# A nanobody against a DUF3037 protein

The target is a DUF3037 domain-containing protein from Bacteroidota, possibly one domain of a longer chain. Its site combines helices and adjoining loops, with exposed hydrophobic side chains among polar and charged ones.

Target sequence: MQGKHLFEYSIIRYVPKVERGEAINLGIIMFCKELGYLKLKYKLDKVRLRAFHCDADIDNLEMHLRSFELVSIGDETAFGIASLEQTFRFRWLASKRSTILQTSEIHPGFCDDPDEMLAHLFKELVDC

Starting nanobody (VHH): QVQLQESGGGLVQAGSSLRLACAATGSSINFYAMGWYRQAPGKQRGMVAIILSNGDPGYADSVKGRFTISRDNAKNTVYLQMNSLKPEDTATYYCHAVNDDDAGFYIGDYGYWGQGTQVTVSS

Backbone model:
């Protein structure tokens, strides 16, 4: 018998020039406390990103996203925030920022299988 | 571009309390995750407490229930209230700041560090 589990997610966005108010979705951060689930899924489509912003620095963007991944999994070689419990790490990952990587408001939902829900959210909100 | 200055360290007896302060200059700490780290001689620098820009705190297991981190953004200052001090808390305590926008560099030993303040706890 499966029950529904409360989850929260935030959308990771690329915002190359904050003053223009233009953003493109890169990924999803999803957290389900009950299941001990914290996972980030992203895609860096170089053609799409450069069509959106011709001067996009893909390598720098990937470096930031790789750091987010290390924080999400709590990599034990990581220093500081990555060593803390999942709820704290999710709140930090989803915190408001003023740079080229920003996050959406946190959105709640219910799921049976968090991996299936993450794939669904990614397809609907990020993937073309 | 932020400079950090710790204060409030000293020599105290076990069971005593101390309050550390970290005054920041050069930039507002409003968008910084702030933290306290400590290093005893011959050991690696270890996390003690972190407080997010939104005020949410996190603690190392060794200090939970005894230490409280707080921030006063109006004074551009972060505090560490240390209660029930033990000899094993003896260390140099460092203030640390990482801008929320520098998330990619936090994993390493990046960010801004203070010069440290010594806390010594005698039995």
């Amino acid at each position: 018998m499966q029950g529904k589990h409360l989850f929260e997610y935030s959308i990771i966005r690329y915002v190359p020039k904050v003053e223009r108010g233009e953003a493109i979705n890169l990924g999803i951060i999803m957290f389900c406390k009950e299941l001990g689930y914290l996972k980030l899924k992203y895609k860096l489509d170089k053609v799409r990103l450069r069509a959106f912003h011709c001067d996009a620095d893909i390598d720098n963007l990937e470096m930031h996203l790789r750091s987010f991944e290390l924080v999400s999994i709590g990599d034990e070689t990581a220093f500081g925030i990555a060593s803390l419990e999942q709820t704290f790490r999710f709140r930090w990952l989803a915190s408001k920022r003023s740079t080229i990587l920003q996050t959406s408001e946190i959105h709640p939902g219910f799921c049976d299988d968090p991996d299936e829900m993450l794939a669904h959210l990614f397809k609907e909100l990020v993937d073309c | 571009q932020v400079q950090l200055q710790e204060s409030g360290g000293g020599l105290v007896q076990a069971g005593s309390s101390l309050r550390l302060a970290c005054a920041a200059t050069g930039s507002s700490i409003n968008f910084y995750a702030m933290g306290w780290y400590r290093q005893a001689p011959g050991k690696q620098r270890g996390m003690v407490a972190i407080i997010l820009s939104n005020g949410d705190p996190g603690y190392a297991d060794s200090v939970k229930g005894r230490f409280t981190i707080s921030r006063d953004n109006a004074k551009n200052t972060v505090y560490l209230q240390m209660n029930s001090l033990k000899p094993e808390d003896t260390a140099t305590y460092y203030c640390h700041a990482v801008n929320d926008d520098d998330a990619g560099f936090y994993i390493g030993d990046y960010g801004y560090w203070g010069q440290g303040t010594q806390v010594t706890v005698s039995s």

Numbering runs sequentially along each chain, without an antibody scheme. All structures and binding effects here are computed; none is measured.

At the start, the binder's framework residues Y37 and W113 rest on target F79, and its M47 on target L84. CDR2 meets target G80, I81, F88 and W92, while CDR3 reaches across to target M63, S67 and L70. Each candidate makes substitutions in the working design, the best binder so far, and is compared with it.

## CDR3 and the target helices

What do D101E and G104Y do in CDR3?

Prediction: The modelled interface improves, and both substitutions are kept. Binder D101 lay against target T99, whereas the longer glutamate hydrogen-bonds to target S98. Position 104 trades a backbone hydrogen bond to target S67 for tyrosine packing on target M63, plausibly burying more hydrophobic surface. Binder K64 also settles against target E85. Neither substitution can be credited alone.

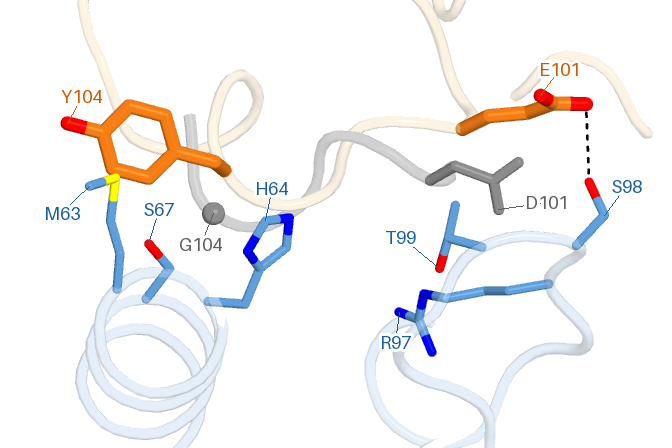
D101E and G104Y near target M63, S67, S98 and T99, with old side chains gray, new ones orange and target residues blue. The close-ups each come from a single predicted structure, whose polar contacts are dashed; the text goes by what most predictions agree on, which may be fewer bonds.

How do Y106L, I107G and D109E fare in the same loop?

Prediction: Binding is predicted to weaken, so the working design stands. Binder Y106 packed on target I81 and W92, but leucine only grazes target G80. Positions 107 and 109 lose their faint contacts with target S67 and F79, and the pose shifts. Glycine may loosen the loop, though the three effects cannot be separated.

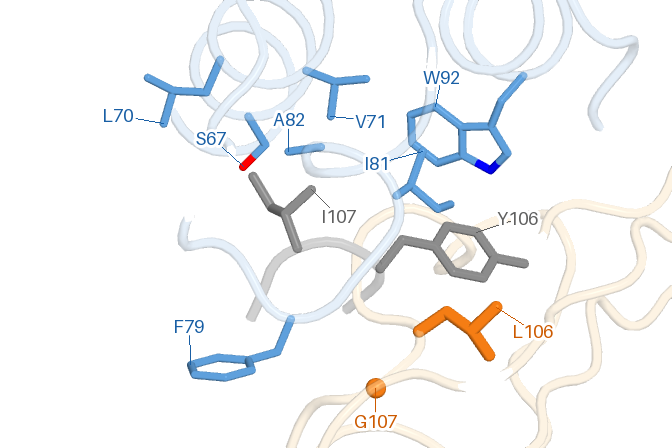
Y106L and I107G with target S67, F79, I81 and W92.

What follows from A103L and I107S, also in CDR3?

Prediction: The modelled interface improves, and the pair is carried forward. Binder A103 had no steady contact by this stage; leucine reaches target I81 and W92, a good match for a branched hydrocarbon. Serine at 107 brushes target F79, where isoleucine brushed S67. Elsewhere, binder Y104 gains packing on target W92 and a hydrogen bond to H64, and the binder's P57 backbone bonds to target R91.

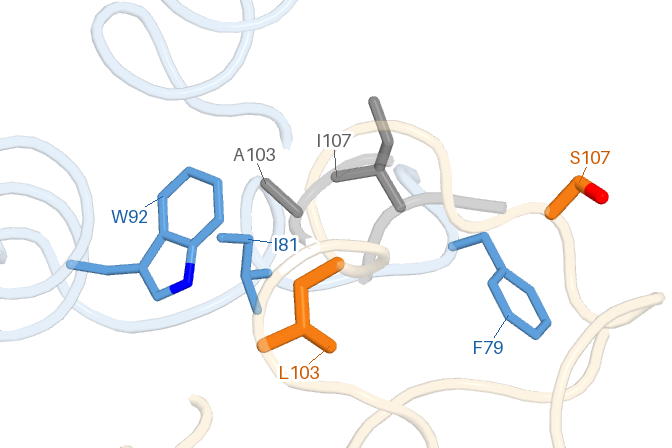
A103L and I107S beside target F79, I81 and W92, with the old binder laid onto the new pose.

## CDR2, CDR3 and the surface from M63 to W92

What happens with P57I in CDR2 and D100V in CDR3?

Prediction: The modelled interface deteriorates sharply, and neither is kept. Valine packs on target W92, which aspartate only skimmed, and makes a backbone hydrogen bond to target R97. But position 57 loses its bond to target R91, the pose shifts, and binder Y59 loses a backbone hydrogen bond with target E85. Proline's rigidity may be what holds CDR2 in register.

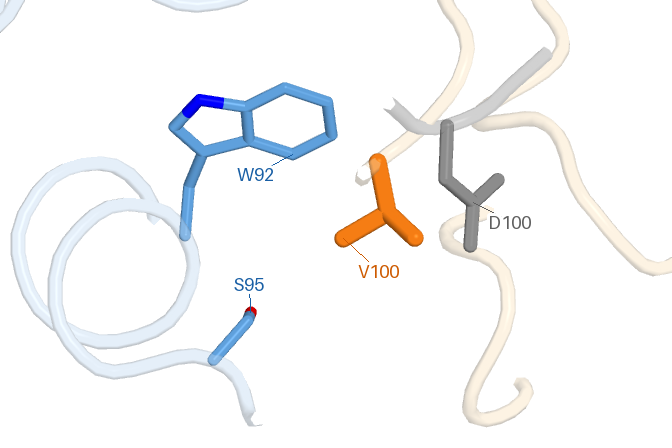
D100V with target W92 and S95.

How does CDR2 respond to I50L, G58L and Y59H?

Prediction: Binding is predicted to weaken greatly, and the candidate is dropped. Binder I50 packed on target L84 and F88, G58 lay lightly against L84, E85 and F88, and Y59 bonded to the E85 backbone. No reliable pose emerges afterwards, so the damage cannot be traced to a particular contact.

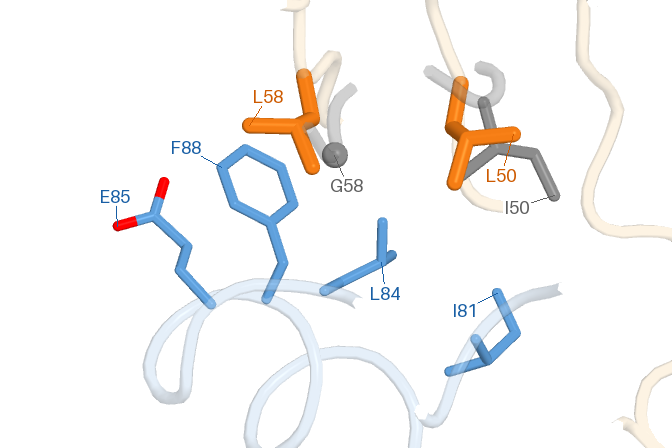
I50L and G58L with target I81, L84, E85 and F88.

What is the effect of V98A and F105Y in CDR3?

Prediction: The modelled interface holds about level, and the working design stays. Binder position 98 has no steady contact either way. Binder F105 packed on target M63 and H64, which tyrosine does not, while binder D100 and E101 gain hydrogen bonds to target W92 and S98. Either these changes offset each other or the phenylalanine contributes little.

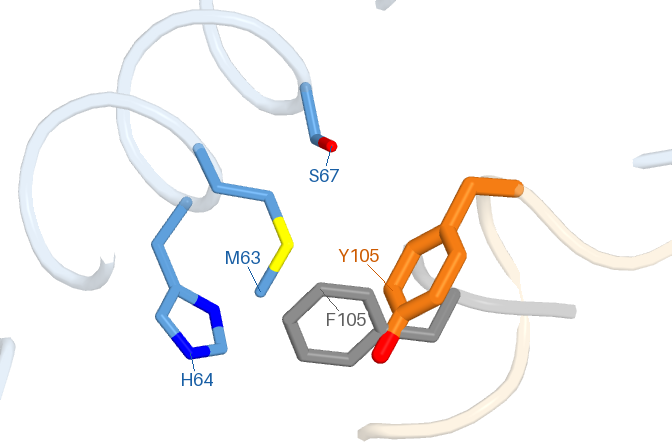
F105Y with target M63, H64 and S67.

What about G58M in CDR2 with E101H in CDR3?

Prediction: The modelled interface deteriorates badly, so both are discarded. Again the complex has no dependable pose. Binder E101 had no steady contact to lose, whereas G58 sat beside target L84, E85 and F88. Suspicion falls on position 58, although this pair does not isolate it.

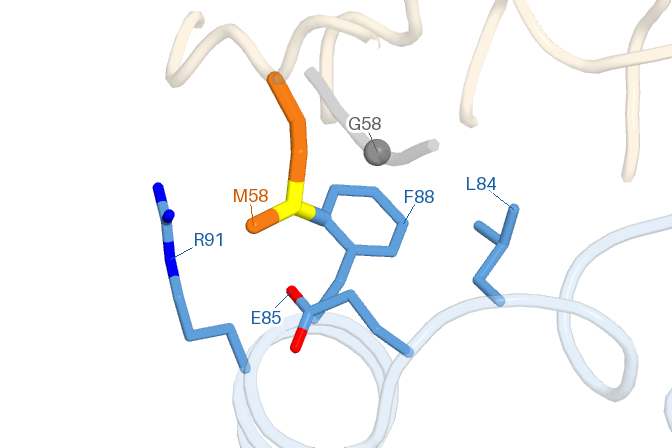
G58M with target L84, E85, F88 and R91.

What does G58R do by itself?

Prediction: This substitution is predicted to weaken binding severely and is not kept. Arginine might seem a partner for target E85, yet glycine's light contacts give way to no trustworthy pose. Leucine, methionine and arginine all accompany this result, suggesting that the position lacks room for a large side chain or needs glycine's backbone freedom.

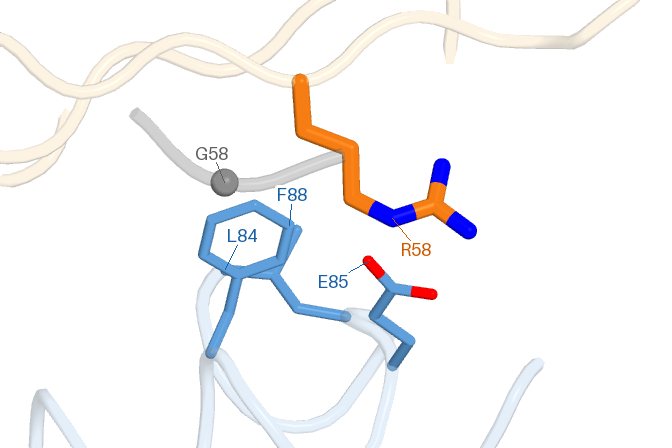
G58R with target L84, E85 and F88.

## Around target L70, F79 and R91

How does Y106L fare alone in CDR3?

Prediction: The modelled interface improves, and leucine joins the working design. Binder Y106 had come to rest on target F79; leucine instead packs among target S67, L70, V71 and A82, a largely nonpolar patch that appears to suit its shape. Binder F105 loses its packing on target M63 and H64. Y106L appeared earlier in a losing candidate, so its effect there was evidently masked or altered by different neighbours.

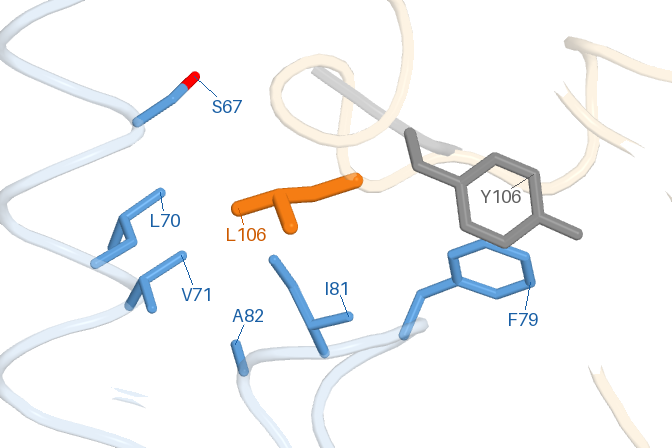
Y106L among target S67, L70, V71, F79 and A82, with the old binder laid onto the new pose.

What comes of D56K in CDR2 with H96F and S107I in CDR3?

Prediction: Predicted binding weakens substantially, and all three are set aside. Binder D56 formed a salt bridge with target R91; lysine shares the arginine's charge and merely grazes target F88. The binder's P57 and Y104 backbones also lose their bonds to target R91 and S67. Position 96 has no steady contact before or after, and 107 loses its brush with target F79. Charge reversal is the likeliest cause.

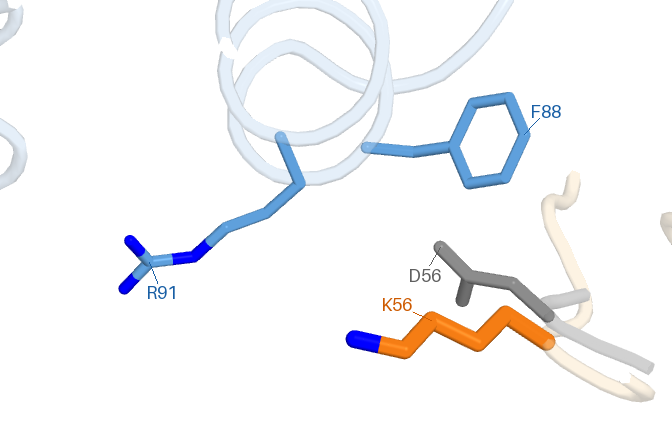
D56K with target F88 and R91.

What do Y59F in CDR2 and L106I in CDR3 change?

Prediction: The modelled interface deteriorates, leaving the working design as it is. Phenylalanine preserves the backbone bond to target E85. Isoleucine, however, leaves the patch around target L70 and V71 and packs on F79. Branching closer to the backbone may prevent leucine's fit, though the lost hydroxyl at binder position 59 could also matter.

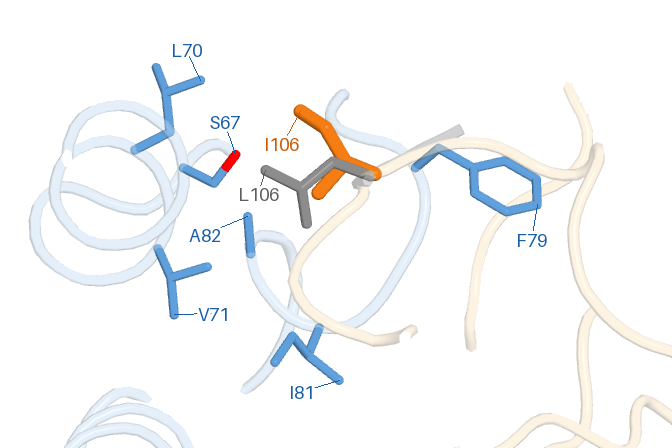
L106I with target S67, L70, V71, F79 and A82.

What if CDR3 swaps two neighbours through S107G and G108S?

Prediction: Binding is predicted to weaken markedly, and the swap is not adopted. Both original residues lightly touched target F79; afterwards position 107 still does, and serine at 108 packs against the ring. These contacts do not explain the loss. A change in the loop's preferred shape is one possibility.

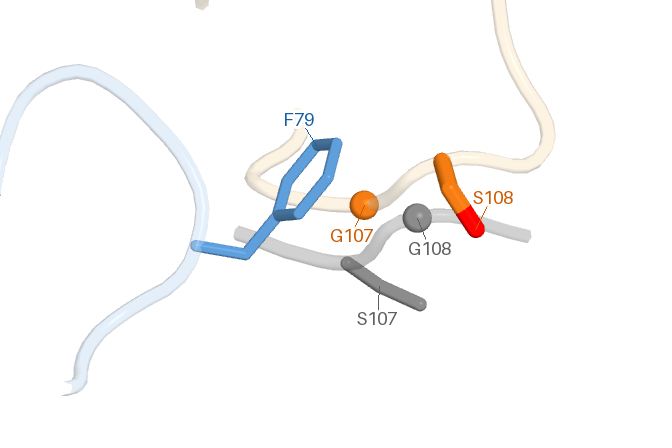
S107G and G108S beside target F79.

How do Y59S in CDR2 and L103Y and Y104M in CDR3 fare?

Prediction: The modelled interface deteriorates, and none is retained. Binder L103 packed on target I81 and W92, while Y104 packed on H64, S67 and W92 and hydrogen-bonded to the first two. Neither replacement holds a steady contact, suggesting that shape matters as well as hydrophobicity. Serine at 59 also loses the backbone bond to target E85 and only skims L84.

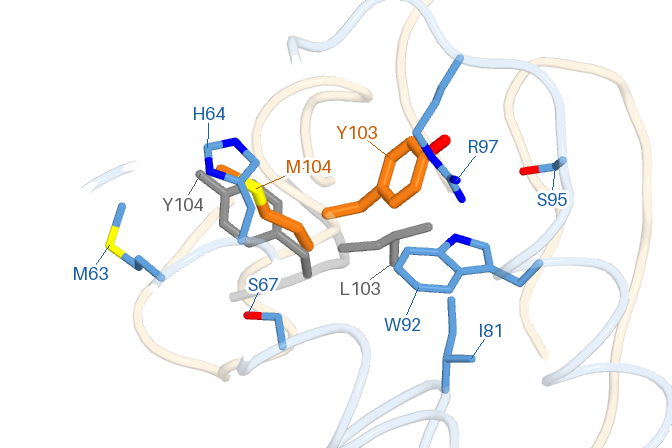
L103Y and Y104M with target H64, S67, I81 and W92.

What results from D56Y and Y59L in CDR2 with L106M in CDR3?

Prediction: A large weakening of binding is predicted, and the working design stands. Tyrosine at 56 packs on target F88 and R91 but cannot replace the salt bridge. Leucine at 59 keeps the backbone bond to target E85. Methionine gives up the packing around target L70 and V71, only grazing S67 and F79. Both losses probably contribute.

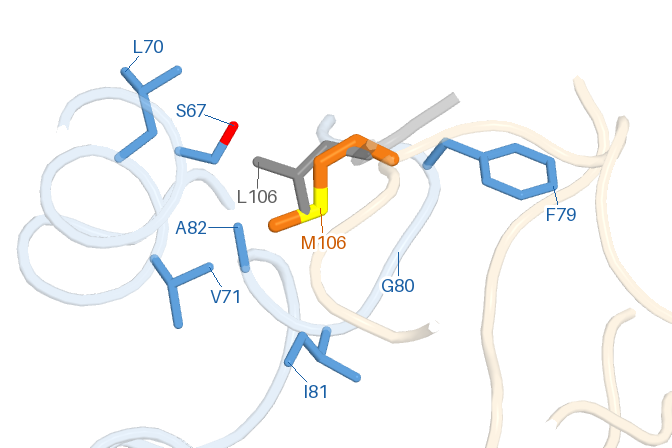
L106M with target S67, L70, V71, F79 and A82.

What do D100E, F105R and G108E do in CDR3?

Prediction: The modelled interface improves, and all three are kept. Position 100 has no steady contact with either acid. Arginine at 105 brushes target M63, where phenylalanine no longer held a contact, and glutamate at 108 packs on target F79, which glycine only skimmed. Charged side chains may suit these probably exposed positions, but the contacts explain little of the gain.

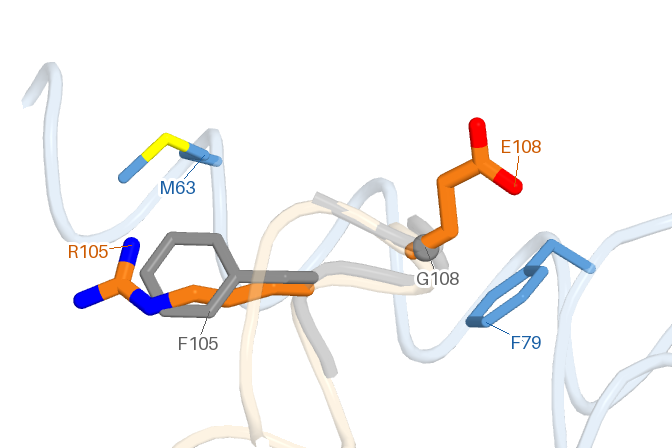
F105R and G108E with target M63 and F79.

## What the target wants

This last candidate is the best overall, with a confident modelled interface and predicted binding far stronger than at the start. It carries D100E, D101E, A103L, G104Y, F105R, Y106L, I107S and G108E.

Final sequence: QVQLQESGGGLVQAGSSLRLACAATGSSINFYAMGWYRQAPGKQRGMVAIILSNGDPGYADSVKGRFTISRDNAKNTVYLQMNSLKPEDTATYYCHAVNEEDLYRLSEDYGYWGQGTQVTVSS

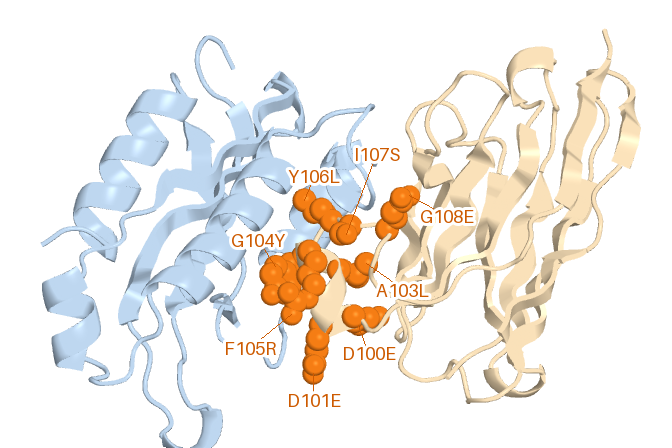
The whole final complex, target pale blue and binder pale orange, with side chains that differ from the start as orange spheres.

The predictions favor a well-fitted hydrophobic core in CDR3: leucine at 103 on target I81 and W92, tyrosine at 104 against target H64, S67 and W92, and leucine at 106 beside target L70, V71 and A82. Only the last is supported by a lone substitution. Binder Y37, W113 and E108 cover target F79, while the nonpolar M47, I50 and L52 cover the surface formed by target I81, L84 and F88.

In CDR2, the predictions favor the original residues: an acid at 56 for target R91, proline at 57, glycine at 58, and tyrosine at 59 with its backbone bonded to target E85, which also forms a salt bridge with binder K64. They disfavor large side chains at 58 most clearly. From combined substitutions, they also argue against losing the negative charge at 56, replacing leucine at 106 with isoleucine or methionine, and placing glycine at 107.